Researcher: The binder covers a patch of helices and loops near the N-terminus of the regulatory protein TetR from Gordonia bronchialis. It is an 84-residue minibinder.

Target: MAGPVSAHWRQTVPTPMSQILAAARDAFHDYGFHGTATRDIAARAGVSLPTLYYHHENKQGLLVAVLDVGMSSVLAQVRAAIASADSRTEQLSRAIEAVVLHRTIDHRLASVDGELRYLDTDNPQRQQYVAKRTEMEDLISDILRRGIDSGEFTMRAATDADVREMMRYLFGACRAVTDWYRPTGPRSADEIAAGYAAMSLRAVGATAAPRPTTPTPQQRS

Starting binder: SELAAYLKRTDRLRGWIVNGSDDPDDTEDAMALARALLEEYGDRDDPEAVAFRKRVRESLAVLAKVLVRQRKKKAERERRERGE

The predicted pose of the binder on its target:
Amino acid sequence: MAGPVSAHWRQTVPTPMSQILAAARDAFHDYGFHGTATRDIAARAGVSLPTLYYHHENKQGLLVAVLDVGMSSVLAQVRAAIASADSRTEQLSRAIEAVVLHRTIDHRLASVDGELRYLDTDNPQRQQYVAKRTEMEDLISDILRRGIDSGEFTMRAATDADVREMMRYLFGACRAVTDWYRPTGPRSADEIAAGYAAMSLRAVGATAAPRPTTPTPQQRS
Amino acid sequence: SELAAYLKRTDRLRGWIVNGSDDPDDTEDAMALARALLEEYGDRDDPEAVAFRKRVRESLAVLAKVLVRQRKKKAERERRERGE
Repeated sequence: MAGPVSAHWRQTVPTPMSQILAAARDAFHDYGFHGTATRDIAARAGVSLPTLYYHHENKQGLLVAVLDVGMSSVLAQVRAAIASADSRTEQLSRAIEAVVLHRTIDHRLASVDGELRYLDTDNPQRQQYVAKRTEMEDLISDILRRGIDSGEFTMRAATDADVREMMRYLFGACRAVTDWYRPTGPRSADEIAAGYAAMSLRAVGATAAPRPTTPTPQQRS
Repeated sequence: SELAAYLKRTDRLRGWIVNGSDDPDDTEDAMALARALLEEYGDRDDPEAVAFRKRVRESLAVLAKVLVRQRKKKAERERRERGE
């Protein structure tokens, strides 16, 4: 009898990044975009201010780089979660878990996405971030459409707009986790992820339970 | 060269400040970069270093004027927000 499938897509540690980007992430998390000076980022990172600017053009460039690391990481984890699954039910459950694990295990990085509003809308790197976010949204919408078509999800969807509305509902709930999650809280990241996946499956009217997974061994950077 | 790379960065940062940012803290950061570069390369006498420092000082002077303007605008906004 086969045991649970390996869950290499399950995040267990914060996403690795350079000392400069880690300092930027923490400063943006603690003080916000406008509350952060690049001099403080350089000091936190243990580098000179010229060294910081050798690698990054300005404060917006630092923010974009932090945001890109986060979006690239969660998109890769969602893709791996979907690839590990045999059904639309499993694909959705694991994709939601991947997003929630990112919002808990990596909550300092995930919380910086709200600072996106301080980037100029014509900034090409902002546009790349938004394109990756749309790609992830499209992956979830595709799972929903295919699950409805196959009968795995009993939710009603007369139009593509209904599917996008459900996708936004699910991601909105997941995104809000960084507003209240504390590492010292009563529930582990794994428990929160499982709970959100279960609620998501109920919301779409899933007809089967997903197979259990095992956590991937912790990776050190 | 290293000096050419830093000059490019200071020019692009100044352009971003002049054309985009209204935040005095961004201008102060650009000025801090300019001052750090002047200090780091202050002891070189070769023509490239002399020209580099001249360009950085010119950039610093522009940024100083921008900062004065930005601080006046910020003070006016804060007075209006307090009902002054």

Modeller: The patch offers nonpolar surface at target L49, P50, Y53 and Y54, bordered by polar H34 and T38 and charged R39, E57 and K59. The binder meets it mainly with its first two helices. All structures and outcomes here are computed, and none has been checked by experiment. Mutated residues are always the binder's, the partners they touch are the target's, and the incumbent is the best design so far.

Researcher: Take R9->F/A32->D/R35->E. In helix 1, R9 lies against target Y53, hydrogen-bonds to the Y53 and Y54 backbone and pairs with E57. In helix 2, A32 touches target R39, while R35 has no lasting partner. Does binding improve?

Modeller: No, predicted binding declines sharply, and the variant has no reliable placement on the target. With three simultaneous mutations, none can be singled out.

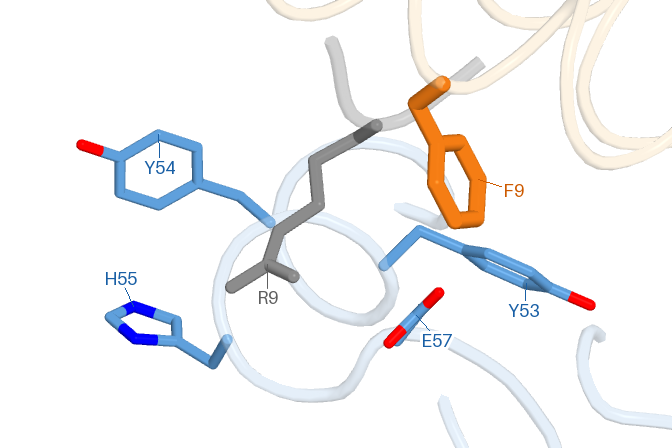
R9->F beside target Y53, Y54 and E57, with the old side chain gray, the new one orange and target residues blue. Only one of the repeated predictions is pictured each time, with dashes for its possible hydrogen bonds; some don't hold up in repeat predictions, and the text doesn't count them.

Researcher: D26, in helix 2, forms a salt bridge with target K59. How would D26->N change the interaction?

Modeller: It is predicted to weaken it greatly, leaving no dependable complex. The lost charge may contribute, though that contact alone need not explain so large a drop.

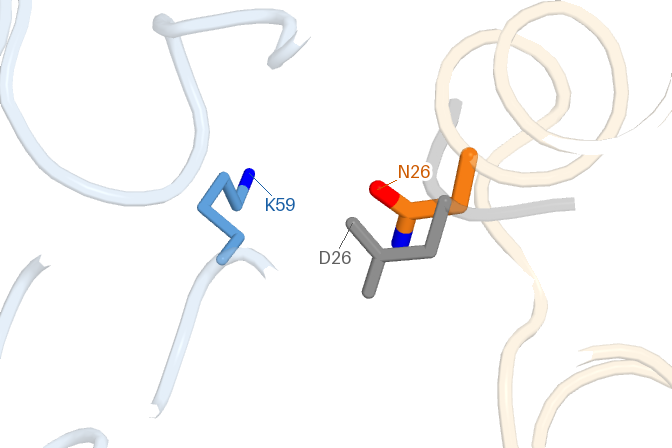
D26->N beside target K59.

Researcher: Now A32->D alone, where alanine rests against target R39. Is binding tighter or looser?

Modeller: Tighter, by prediction, so this becomes the incumbent. D32 forms a salt bridge with R39, and binder A36 gains contact with target L49. An acid facing the arginine probably explains the gain. Some contacts disappear, including binder D26's bridge to K59, so that bridge seems dispensable here.

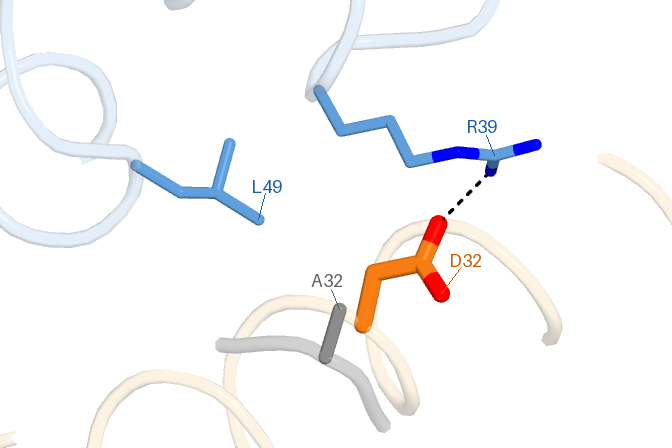
A32->D with target R39 and L49.

Researcher: Consider D23->S/L33->I/E40->A. Loop residue D23 grazes target H34. In helix 2, L33 sits against P50 and Y53, and E40 brushes S48 and P50. Would this outcompete the incumbent?

Modeller: No, it is expected to lose. S23 still grazes H34, I33 touches L49 and Y53 but not P50, and A40 has no consistent partner. Poorer coverage of the proline may outweigh new contacts made by helix 1, but the mutations cannot be separated.

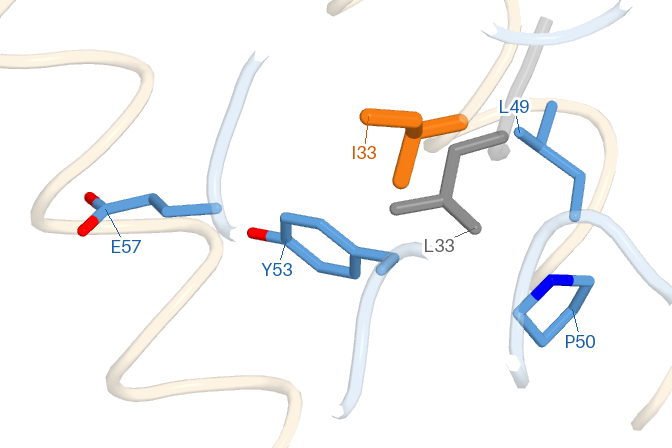
L33->I among target L49, P50 and Y53.

Researcher: D29, in helix 2, nestles against target T38 and hydrogen-bonds to its backbone. Should D29->F be avoided?

Modeller: Yes, predicted binding drops steeply, with no trustworthy arrangement of the two chains. Phenylalanine cannot accept that hydrogen bond, which probably helps position the helix.

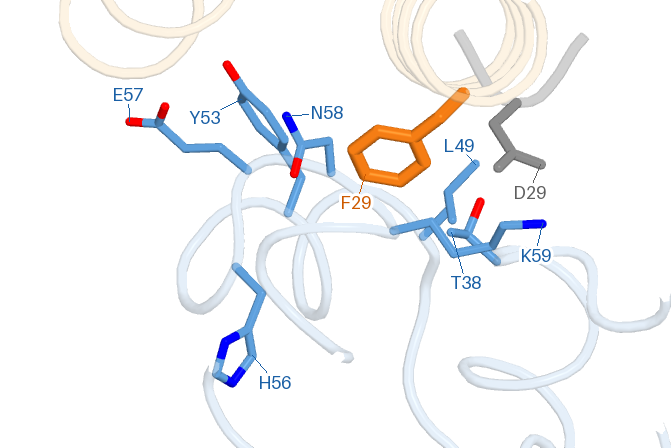
D29->F near target T38, L49 and Y53.

Researcher: In the incumbent, R9 bonds to the backbone of target Y53 and pairs with E57. Does R9->F alone improve binding?

Modeller: No, computed binding falls a long way. F9 lies on Y53, and binder R12 gains packing against E57. In these surroundings, the ring's contact apparently fails to repay the lost polar bonds.

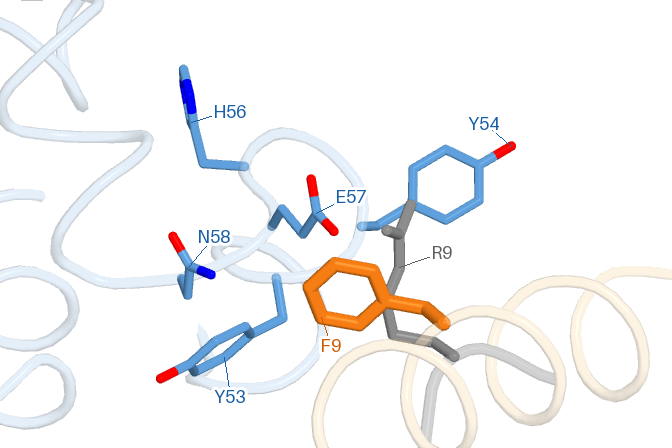
R9->F with target Y53, Y54 and E57.

Researcher: W16, in helix 1, only skims target N58. What would W16->F do to the interaction?

Modeller: It would weaken it markedly in the prediction. F16 reaches Y53, but binder L13 loses that tyrosine and binder R12 loses its salt bridge to E57. The cost may lie with those neighbours more than with the new ring.

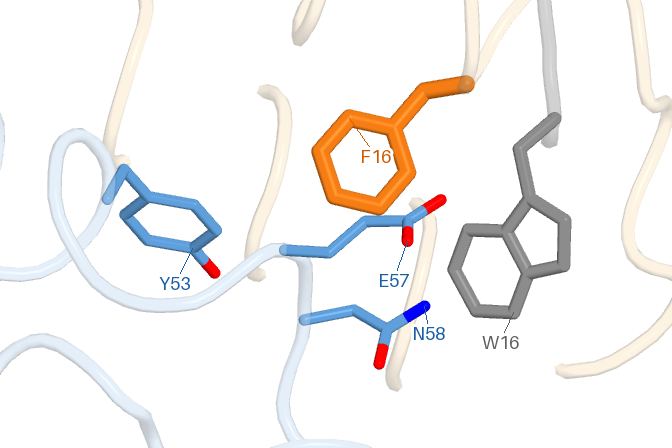
W16->F near target Y53, E57 and N58, with the old binder overlaid on the new pose.

Researcher: Take R9->F/R12->I/D25->N. R9 bonds to target Y53's backbone, both arginines pair with E57, and D25, in helix 2, lightly touches H34 and K59. Tighter or looser?

Modeller: Predicted binding is tighter, and all three mutations are carried forward. F9 spreads across P50, Y53 and Y54, I12 lies against Y53 and E57, and N25 grazes H34. Binder K8 now bonds to target Y54's backbone, and binder D23 to H34. F9 and I12 plausibly form a joint hydrophobic face over the tyrosines. Since R9->F alone does badly, its companions matter, though their separate shares are unknown.

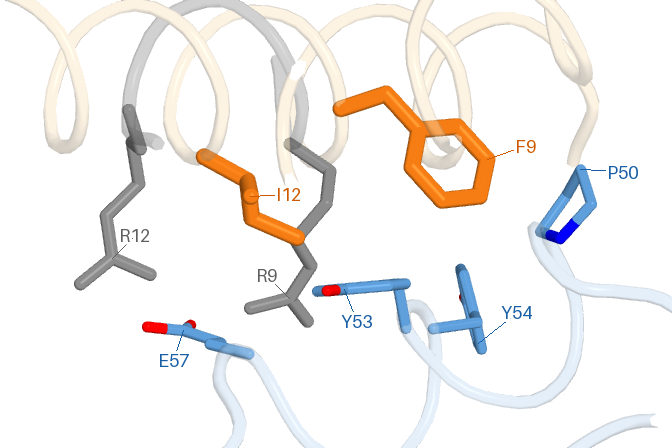
R9->F/R12->I against target P50, Y53, Y54 and E57.

Researcher: E40 now rests on target P50. Would E40->R outcompete the incumbent?

Modeller: No, it is predicted to lose heavily, and no convincing complex emerges. Added length or reversed charge could be responsible, but the contacts do not settle it.

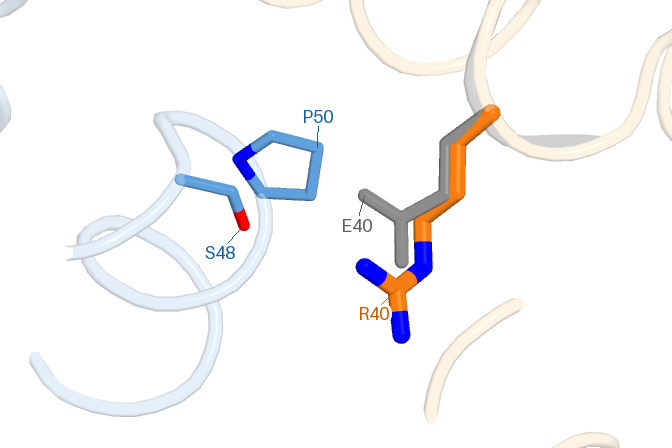
E40->R overlaid on the earlier pose, near target S48 and P50.

Researcher: In this incumbent, W16 makes only glancing contact with target Y53, E57 and N58. Should W16->F be avoided here?

Modeller: No, it boosts predicted binding and joins the incumbent. F16 settles on Y53. The same mutation is costly alongside R9 and R12, so the smaller ring probably suits the face formed by F9 and I12, with no R12 salt bridge left to disturb.

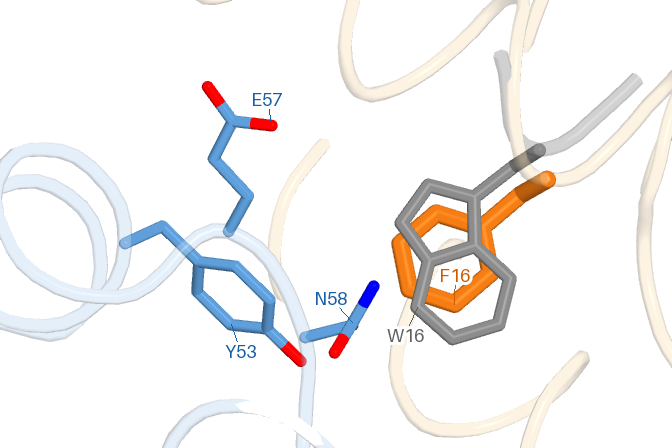
W16->F with target Y53, E57 and N58.

Researcher: L33 touches target L49, P50 and Y53. Does L33->V improve binding?

Modeller: No, modelled binding declines severely, and the binder has no well-defined position. Valine is shorter and branches near the backbone, so it probably cannot span the surface leucine covers.

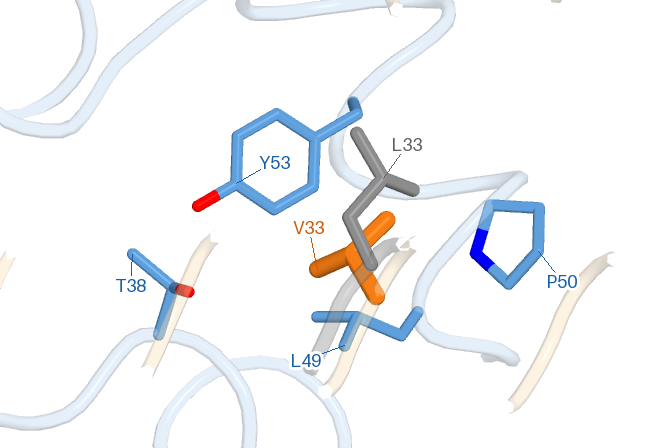
L33->V overlaid on the earlier pose, among target L49, P50 and Y53.

Researcher: D29 still touches target T38 and bonds to its backbone. How would D29->A affect the interaction?

Modeller: It is expected to weaken it drastically, with no credible docking. Small and large nonpolar replacements both fare badly, which points to the missing hydrogen bond more than to crowding.

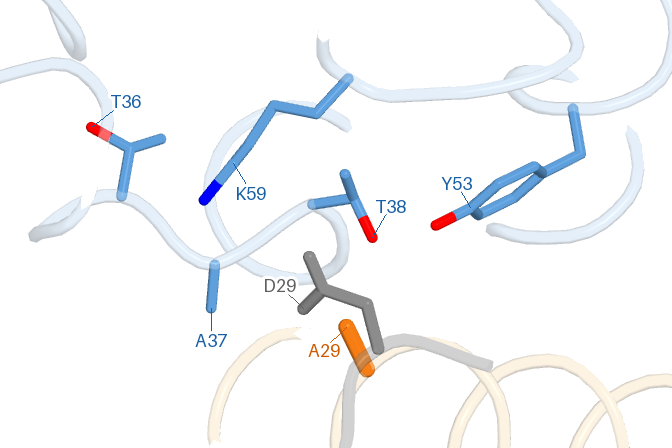
D29->A overlaid on the earlier pose, near target T36, A37 and T38.

Researcher: Consider F9->H/I12->R/D26->E. F9 covers target P50, Y53 and Y54, I12 touches Y53 and E57, and D26 just reaches K59. Tighter or looser?

Modeller: Looser, according to the prediction. H9 keeps P50 and Y54 but loses Y53. R12 bonds to the backbone of both tyrosines and touches E57, while E26 brushes N58. Reduced nonpolar cover on Y53 is a plausible cause, though no mutation is isolated.

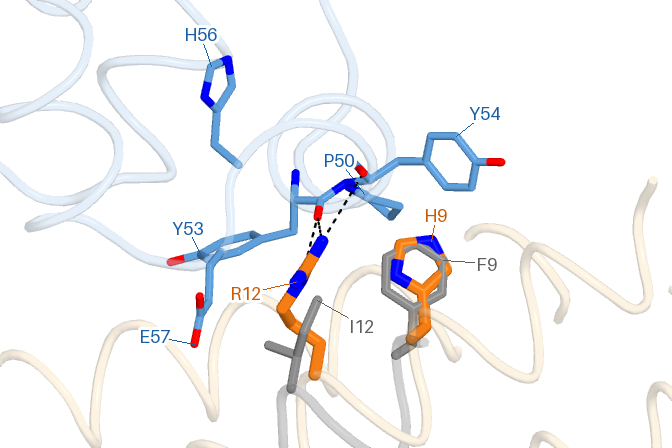
F9->H/I12->R with target P50, Y53, Y54 and E57.

Researcher: In helix 2, N25 bonds to the backbone of target H34, D29 to that of T38, and L37 leans on P50. Would N25->D/D29->S/L37->M outcompete the incumbent?

Modeller: No, it is predicted to fall far behind, without a reliable binding position. Losing D29 fits the other results at that position, but either companion could contribute.

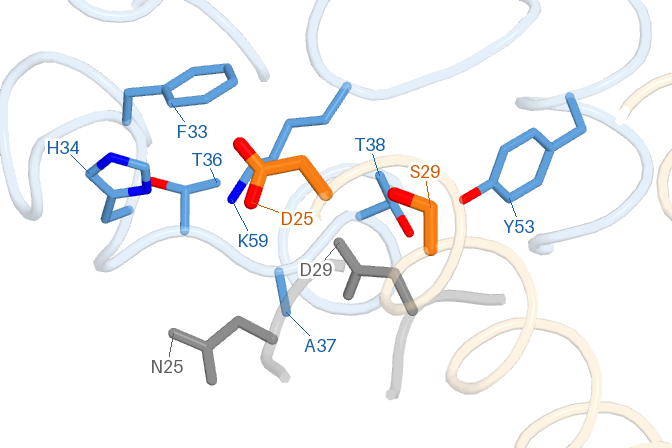
N25->D/D29->S near target H34, T36, A37 and T38.

Researcher: F9, I12 and L33 all touch target Y53, and between them also P50, L49, Y54 and E57. Should F9->D/I12->E/L33->D be avoided?

Modeller: Yes, computed binding collapses, and the complex is left undefined. Burying acids against a largely nonpolar surface is probably costly, and target E57 may repel them.

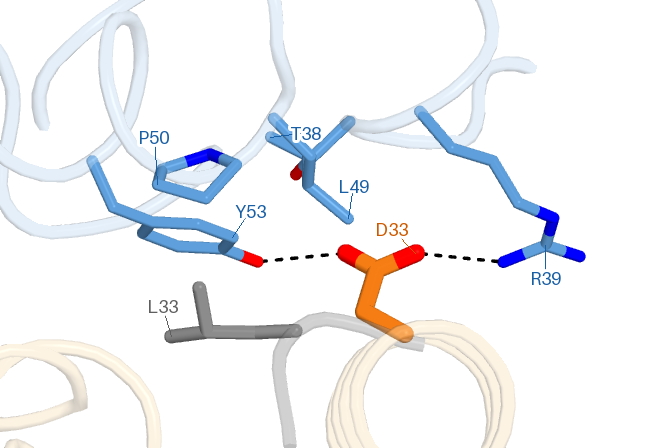
L33->D near target L49, P50 and Y53.

Researcher: F16 rests on target Y53. Does F16->Y improve binding?

Modeller: No, predicted binding is on a par, so the incumbent stays. Y16 keeps the Y53 contact, while binder L33 loses P50. The added hydroxyl seems to offer no net benefit.

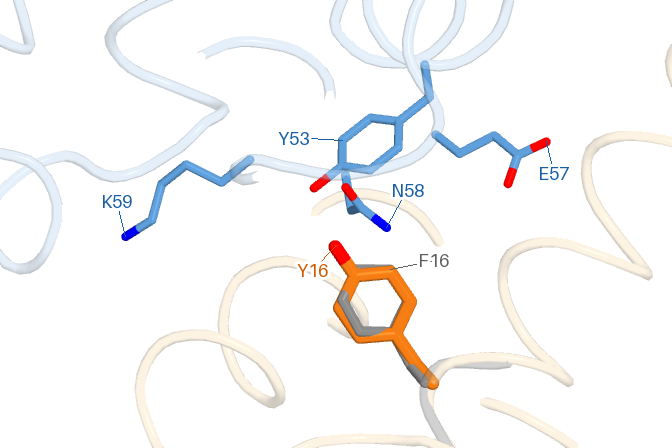
F16->Y with target Y53, E57 and N58.

Researcher: D32 forms a salt bridge with target R39. How would D32->F change the interaction?

Modeller: It is predicted to weaken it. F32 lies against R39, and binder D29 and D26 gain salt bridges to target R39 and K59, but binder D23 loses its bond to H34 and binder A36 loses L49. Aspartate beats both alanine and phenylalanine here, suggesting that charge pairing serves better than packing alone.

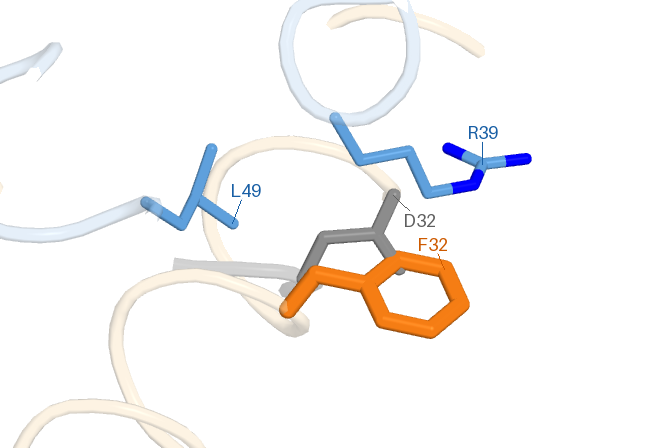
D32->F with target R39 and L49.

Researcher: Which design is best overall?

Modeller: The one carrying R9->F/R12->I/W16->F/D25->N/A32->D. Its interface is confidently modelled, and its predicted binding is far better than the start's.

Final binder: SELAAYLKFTDILRGFIVNGSDDPNDTEDAMDLARALLEEYGDRDDPEAVAFRKRVRESLAVLAKVLVRQRKKKAERERRERGE

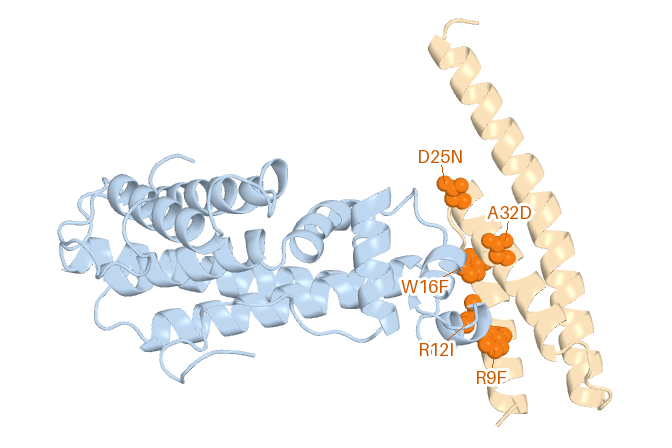
The whole final complex, with the target pale blue, the binder pale orange and side chains that differ from the start as orange spheres.

Researcher: What does this target want from a binder?

Modeller: The predictions favor a hydrophobic face over target L49, P50, Y53 and Y54. On the binder, that means F9 with I12, phenylalanine or tyrosine at 16, and leucine at 33, flanked by A36 and L37. The helix 1 residues appear interdependent, since F9 and F16 each do badly when introduced alone into the arginine-bearing helix.

Around that face, they favor aspartate at binder 29 for target T38's backbone and aspartate at binder 32 for target R39. Binder K8 also bonds to target Y54 and E57, and binder D23 and N25 to target H34, though their individual worth is untested. The predictions argue against replacing binder D29, shortening L33, putting arginine at 40, neutralizing D26 in the starting design, or placing acids across the hydrophobic face.